Mutating a nanobody against YlxQ

The target was the putative ribosomal protein YlxQ from Bacillota.

Target sequence: MTPNKILSLLGMAQKAGKISGGAFQVEQSVKSKKARLVIISEDMSERSAKQYKDMCSYHKVPLVKYGDMESLGHAIGKEYRAAVAVNDAGFAESLLKLINASDNGGSRING

Starting nanobody, numbered sequentially: QVQLVESGGGLVQPGRSLRLSCAASGYTLKYLYIAWYRQAPGKQRELVASIDQFGTTEYADSVKGRFTISRDNGKNTVYLQMNSLKPEDTAVYYCNVYYPDYWGQGTQVTVSS

A model of the two together, with the target as the first chain:
Amino acid sequence: MTPNKILSLLGMAQKAGKISGGAFQVEQSVKSKKARLVIISEDMSERSAKQYKDMCSYHKVPLVKYGDMESLGHAIGKEYRAAVAVNDAGFAESLLKLINASDNGGSRING
Amino acid sequence: QVQLVESGGGLVQPGRSLRLSCAASGYTLKYLYIAWYRQAPGKQRELVASIDQFGTTEYADSVKGRFTISRDNGKNTVYLQMNSLKPEDTAVYYCNVYYPDYWGQGTQVTVSS
Repeated sequence: MTPNKILSLLGMAQKAGKISGGAFQVEQSVKSKKARLVIISEDMSERSAKQYKDMCSYHKVPLVKYGDMESLGHAIGKEYRAAVAVNDAGFAESLLKLINASDNGGSRING
Repeated sequence: QVQLVESGGGLVQPGRSLRLSCAASGYTLKYLYIAWYRQAPGKQRELVASIDQFGTTEYADSVKGRFTISRDNGKNTVYLQMNSLKPEDTAVYYCNVYYPDYWGQGTQVTVSS
């Protein structure tokens, strides 16, 4: 279960109390300036994804698409999560580095 | 470790153009909100232009129509094209990444006849 460093690191951030999971908690984290990174699932609807894009753009919080609702949920000990906020700068930097490196082998995100 | 290096400043006559560059190393700019700030002697640092990860830009009223911010993610670099320069544009120009709040050391722009 170590082949996915991104989901493992997300789980460690959850155990450290640095994750807000779910639409309401993510929104509150971004608006209260706690969020350092927002991750939304790749299987999120275009309508919902646009709402997160607009919110994160306004508040200047990095936004990435990664995983799916099941994998994001399981990484933080839940069934399904379409969105999570990472509330710690160190975890956020590490996750972005890993997500960007994962992207180097080919495009995973298109439009 | 993230480093931001500004370049392209100099002494120019009014009405001329300069292009500033902000090159990043140690981190990708792809996901980040990037801004140019400037600080003239005796004044507070002010936002000049910004660009987010989606390409949305903002400009200070004093530079709208004259300055253009742009991003080249392939070169991990952000640019500020400064046209129709005026003496009041004289300042040290700084590149800034909002999260995790990194600043370059600045590049001097002097507009004088």

All structures and effects described here were computed predictions, and binding was never measured.

The first step, Tyr33→Phe in the binder's CDR1 loop, reduced predicted binding. Tyr33 had rested against target Lys60, and the mutant could not be placed reliably. Phenylalanine lacks only the hydroxyl, which suggested that this group mattered, although the contacts did not show how.

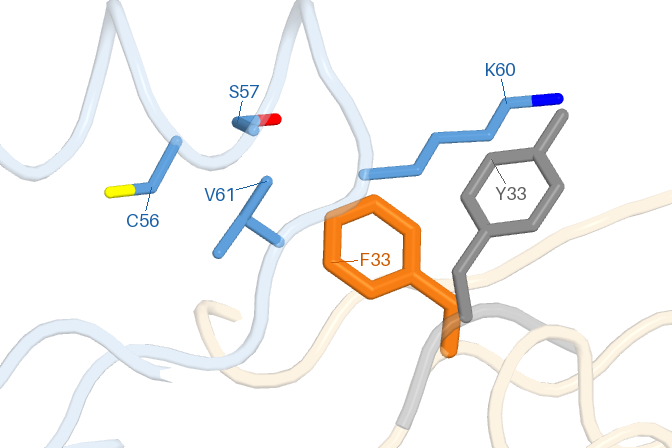
Binder Tyr33→Phe near target Ser57 and Lys60, with the old side chain gray, the new one orange and target residues blue. In every panel, a dashed line is a polar contact in that particular model; the text follows the consensus of the predictions, so the two can differ.

Tyr31→Asn, also in CDR1, was far inferior to the starting design by the score. The tyrosine had covered target Val64, Leu96 and Asn100, and without it the pose became uncertain. A short polar amide probably could not replace a broad ring on this partly hydrophobic patch.

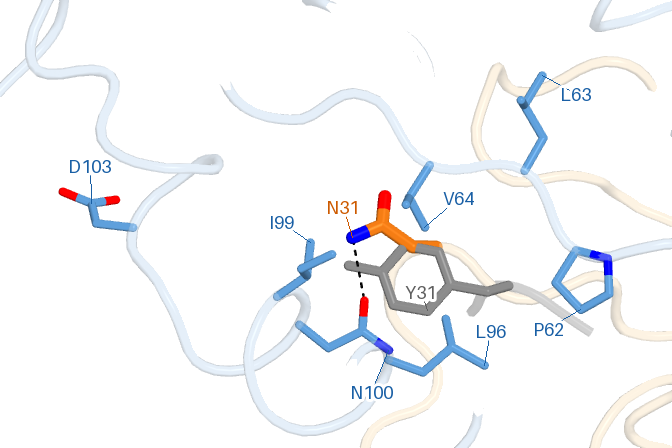
Binder Tyr31→Asn beside target Val64, Leu96 and Asn100.

In CDR2, Gln53→Phe made binding much less likely, by the model. Glutamine had touched target Leu63 and hydrogen-bonded to its backbone. A phenylalanine side chain cannot make that bond, which may explain why no convincing complex emerged.

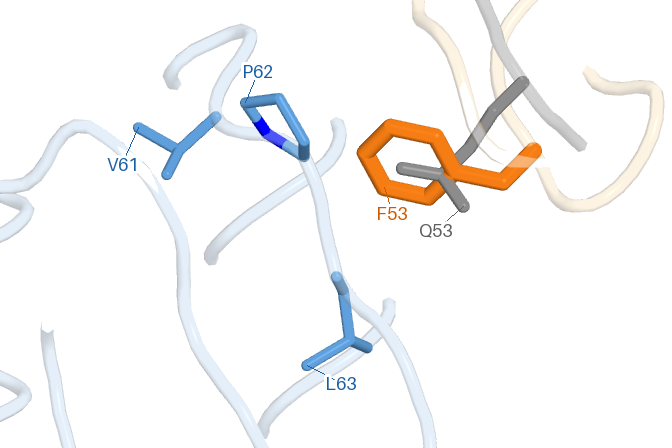
Binder Gln53→Phe with target Val61, Pro62 and Leu63.

The next step combined Tyr27→Lys, Tyr31→Asp and Phe54→Gly, and predicted binding fell sharply. On the target, the first ring had met Glu93 and Leu96, the second the Val64 patch, and the third Lys53, Ser57 and Leu63. Removing so much aromatic surface plausibly unsettled the pose, but the separate effects were unknown.

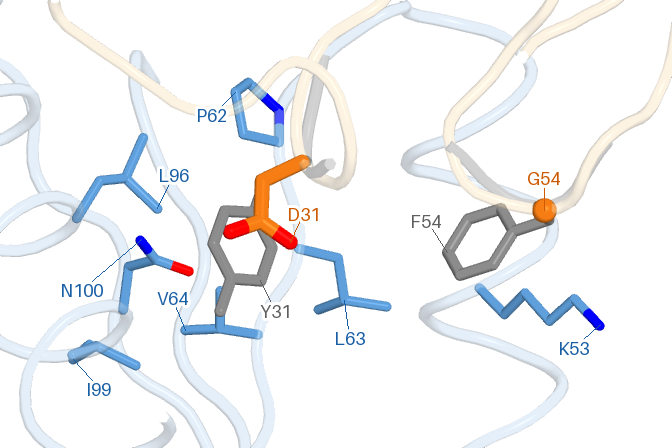
Binder Tyr31→Asp and Phe54→Gly, overlaid on the earlier pose near target Lys53, Val64 and Leu96.

With Thr28→Asn, Gln53→Gly and Tyr98→Arg, the nanobody was expected to be a much weaker binder. The original residues had contacted target Asn100, Leu63 and Lys60, respectively. No dependable placement was found, and losing the glutamine's bond to the target backbone was one possible cause.

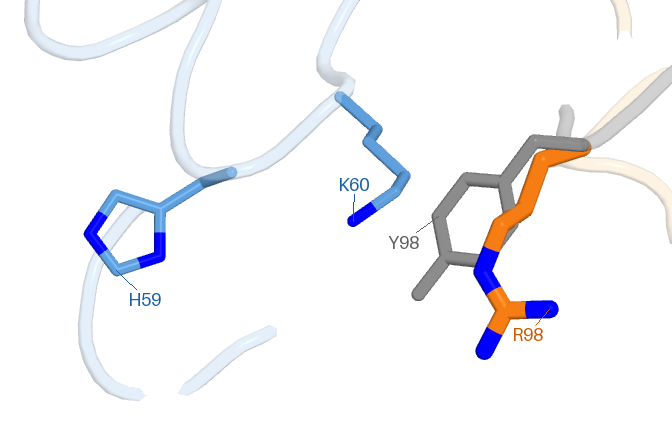
Binder Tyr98→Arg, overlaid on the earlier pose near target His59 and Lys60.

Lys30→Arg, Gln53→Gly and Tyr98→Gly together were far inferior by the score. Binder Lys30 had formed a salt bridge with target Asp103. Arginine kept the charge, whereas the glycines removed contacting side chains and probably loosened their loops. The pose was too uncertain to show whether the bridge survived.

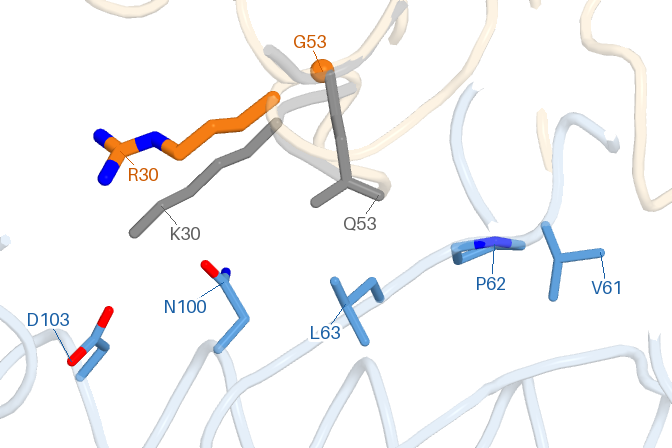
Binder Lys30→Arg and Gln53→Gly, superimposed on the earlier pose by target Leu63 and Asp103.

Tyr33→Asp greatly reduced predicted binding. A negative charge might seem a natural partner for target Lys60, yet the model found no settled arrangement. Together with the phenylalanine result, this suggested that the site preferred tyrosine's combination of ring and hydroxyl.

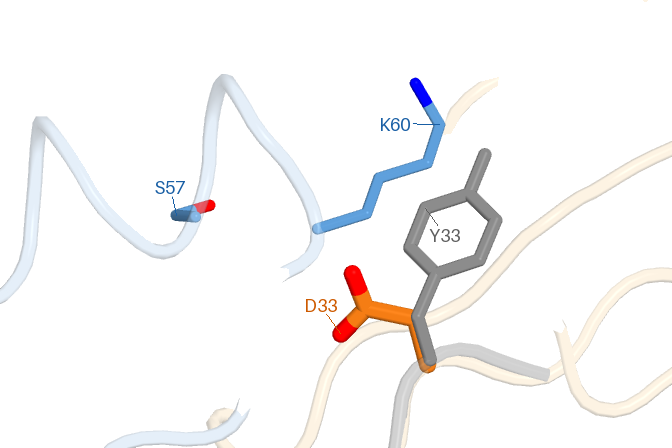
Binder Tyr33→Asp, overlaid on the earlier pose near target Ser57 and Lys60.

In CDR3, Tyr99→Arg improved predicted binding and was carried forward. Like the tyrosine, the arginine lay against target Arg36, but it also hydrogen-bonded to the backbone of target Lys33. That added bond apparently outweighed the cost of bringing two positive charges close together.

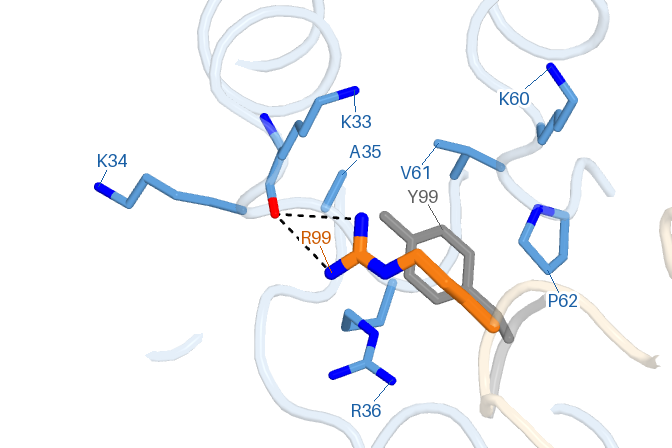
Binder Tyr99→Arg among target Lys33, Arg36 and Pro62.

Pro100→Trp, at the neighboring position, was superior by the score and joined Arg99 in the best design so far. Proline had only grazed target Arg36. Tryptophan hydrogen-bonded to that residue's backbone and spread across target Arg36, Ala89, Ala92, Glu93 and Leu96. Its indole probably suited the site by offering both a large nonpolar face and an NH donor.

Other contacts shifted too. Binder Arg99 met target Ala35 and moved its hydrogen bond from the backbone of target Lys33 to that of His59. Binder Tyr102 gained a hydrogen bond to target Glu93, while binder Phe54 left target Leu63.

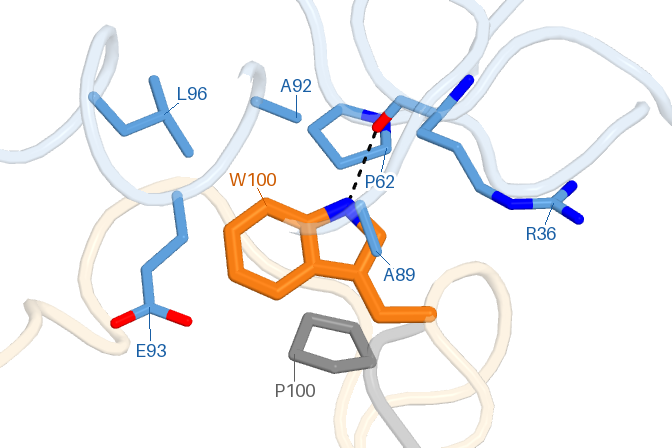
Binder Pro100→Trp with target Arg36, Ala92, Glu93 and Leu96.

Adding Tyr27→Asn, Ile34→Val and Arg99→Met gave a design expected to be a stronger binder, and all three were kept. Where Tyr27 had leaned on target Glu93, Asn27 hydrogen-bonded to its backbone and touched target Lys97. Binder position 34 had no consistent target contact before or after. Met99 gave up arginine's hydrogen bond but stayed against target Arg36, Val61 and Pro62, plausibly relieving charge repulsion.

Elsewhere, target Glu93 gained a backbone hydrogen bond involving binder Gln1 and packing from binder Tyr102, while binder Trp100 left target Ala89. No single mutation could be credited.

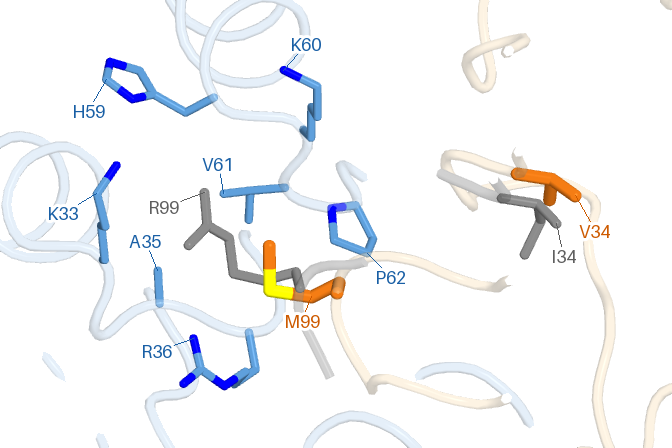
Binder Arg99→Met and Ile34→Val, shown with target Arg36, Val61 and Pro62.

Asn27→Asp was less likely to bind than the best design so far, by the model. Aspartate still touched target Lys97 but lost the bond to the target's Glu93 backbone, probably because it lacks asparagine's hydrogen-bond donor. Hydrogen bonds from binder Gln1 and Trp100 also disappeared, and some regained packing did not appear to compensate.

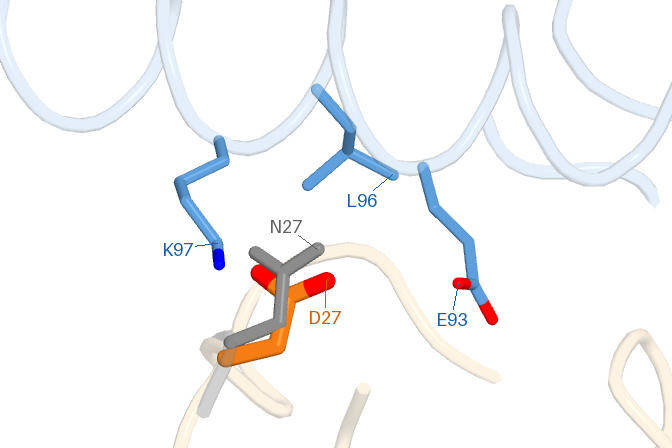
Binder Asn27→Asp beside target Glu93, Leu96 and Lys97.

Asn27→Tyr, Leu32→Tyr and Trp100→Pro together reduced predicted binding substantially. Tyr32 preserved leucine's contacts with target Pro62 and Leu96 and added a hydrogen bond to target Glu93. However, Tyr27 lacked asparagine's bond to the target backbone, and Pro100 made no lasting contact. Losing the tryptophan likely contributed, given its earlier effect alone.

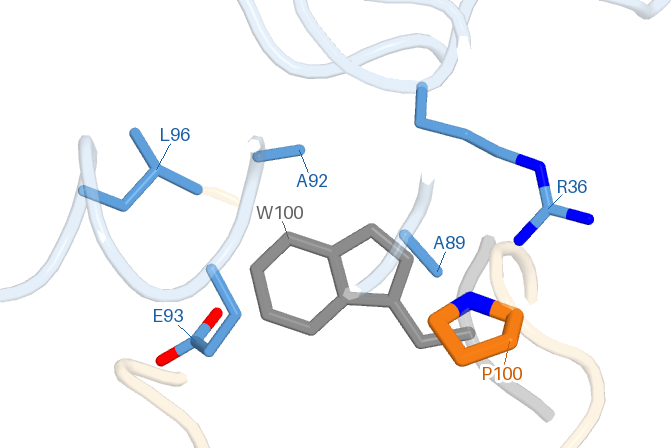
Binder Trp100→Pro near target Arg36, Ala92 and Leu96.

On its own, Tyr98→Arg was far inferior by the score. Both residues lay against target Lys60, and only a contact between binder Thr28 and target Leu96 disappeared, so the contacts explained little. Placing a positive charge beside lysine may have been costly.

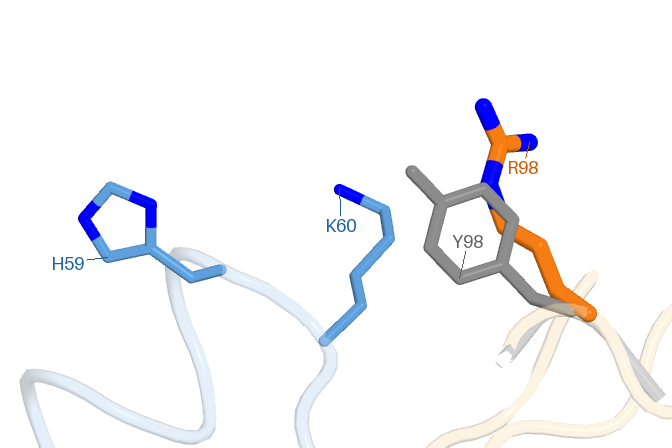
Binder Tyr98→Arg next to target His59 and Lys60.

Phe54→Trp left predicted binding essentially unchanged and was not adopted. The larger ring retained target Lys53 and Ser57 and reached target Leu63, while binder Gln1 lost its hydrogen bond. Extra bulk here seemed to offer no net benefit.

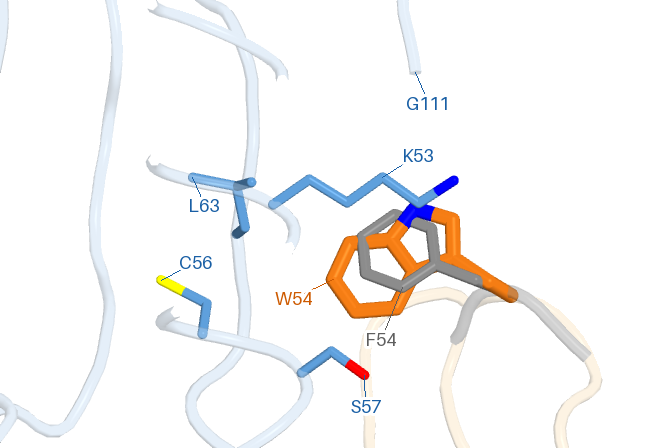
Binder Phe54→Trp with target Lys53, Ser57 and Leu63.

Asp52→Thr, also in CDR2, was expected to give a weaker binder. Aspartate had hydrogen-bonded to target Ser57, which threonine scarcely reached. Although threonine can form hydrogen bonds, its hydroxyl probably sat too close to its own backbone to make this one.

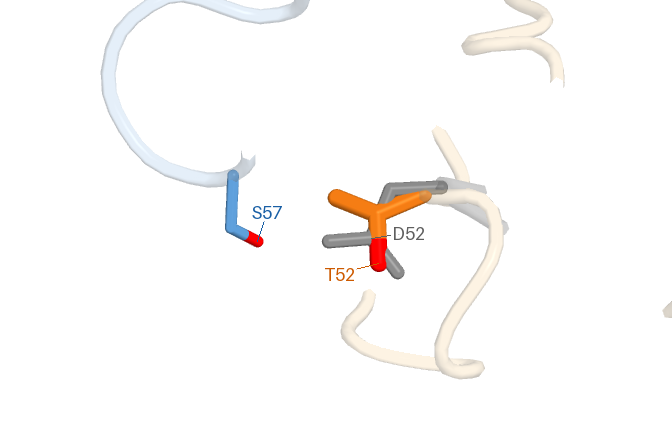
Binder Asp52→Thr beside target Ser57.

Predicted binding dropped steeply with Thr28→Glu, Tyr31→His and Tyr33→Asp.

Binder Thr28 and Tyr31 had shared target Leu96 and Asn100, with the tyrosine by now also hydrogen-bonding to target Asp103. The mutant had no trustworthy pose. Asp33 had already been harmful alone, so the other mutations could not be judged individually.

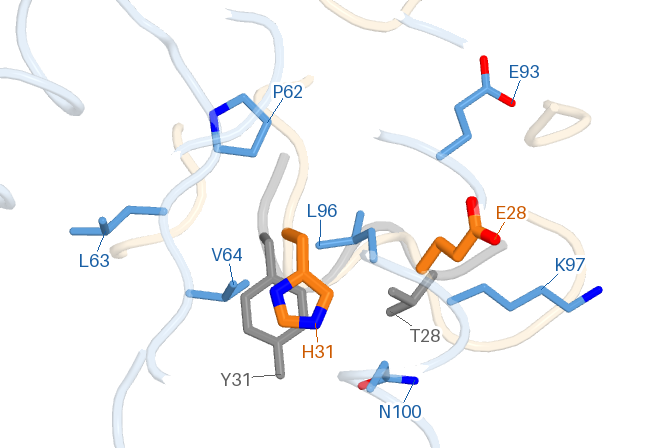
Binder Tyr31→His and Thr28→Glu, overlaid on the earlier pose near target Val64, Leu96 and Asn100.

Phe54→Leu was about level with the best design so far by the score, and phenylalanine stayed. Leucine kept contact with target Ser57 but not Lys53, and binder Trp100 lost its bond to the target backbone. Alongside the tryptophan result, this suggested that position 54 accepted hydrophobic side chains of different sizes.

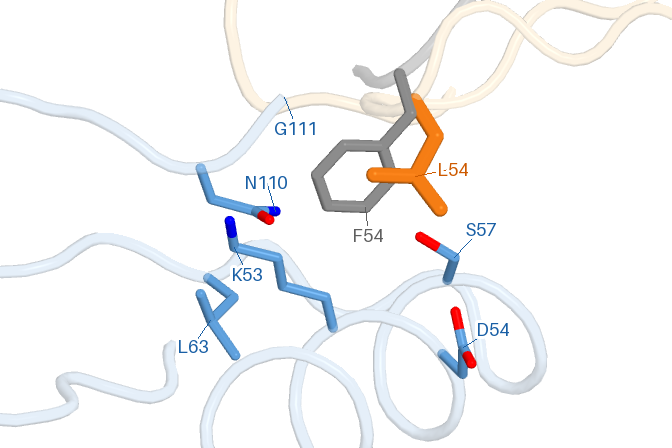
Binder Phe54→Leu near target Lys53, Ser57 and Leu63.

Gly26→Glu, Asp52→Tyr and Tyr102→Ala made the nanobody much less likely to bind, by the model. Gly26 had merely brushed target Lys97, but the other two residues had hydrogen-bonded to target Ser57 and Glu93, respectively. Disrupting both bonds may have contributed, though the mutant's placement was too doubtful to tell.

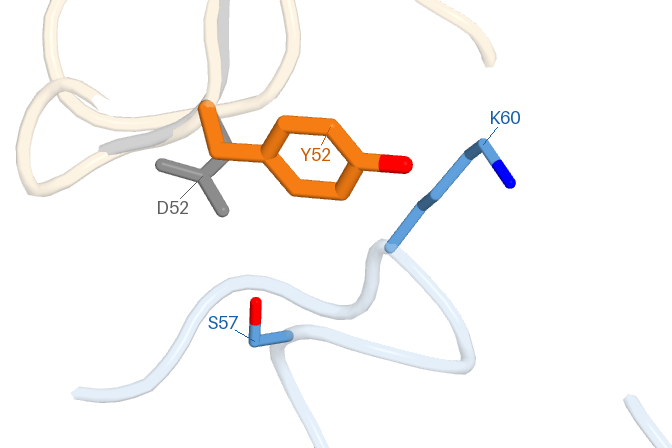
Binder Asp52→Tyr, superimposed on the earlier pose by target Ser57 and Lys60.

The best design overall carried Tyr27→Asn, Ile34→Val, Tyr99→Met and Pro100→Trp. It was far superior to the start by the score, and its interface was predicted with confidence.

Final sequence: QVQLVESGGGLVQPGRSLRLSCAASGNTLKYLYVAWYRQAPGKQRELVASIDQFGTTEYADSVKGRFTISRDNGKNTVYLQMNSLKPEDTAVYYCNVYMWDYWGQGTQVTVSS

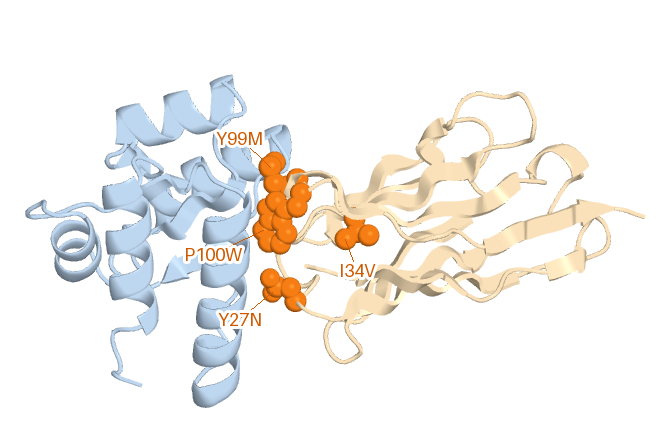
The final complex, with the target pale blue, the binder pale orange and side chains that differ from the start as orange spheres.

In the binder's CDR3, the predictions favored tryptophan at position 100, spanning target Arg36 and the helix bearing Glu93 and Leu96. They also favored binder Tyr31 on the target's Val64 and Leu96 patch, and binder Tyr33 and Tyr98 against target Lys60. Preferred polar side chains had the reach and chemistry for particular hydrogen bonds: binder Asn27 and Gln53 to the target backbone, and binder Asp52 to target Ser57. Neutral Met99 appeared to suit the surface beside target Arg36, though it was never tested alone, while binder position 54 tolerated phenylalanine, tryptophan or leucine.

The predictions argued against replacing binder Tyr31 or Tyr33 with short polar residues, putting aspartate at 27 or arginine at 98, and removing the side chains that hydrogen-bonded to the target's backbone.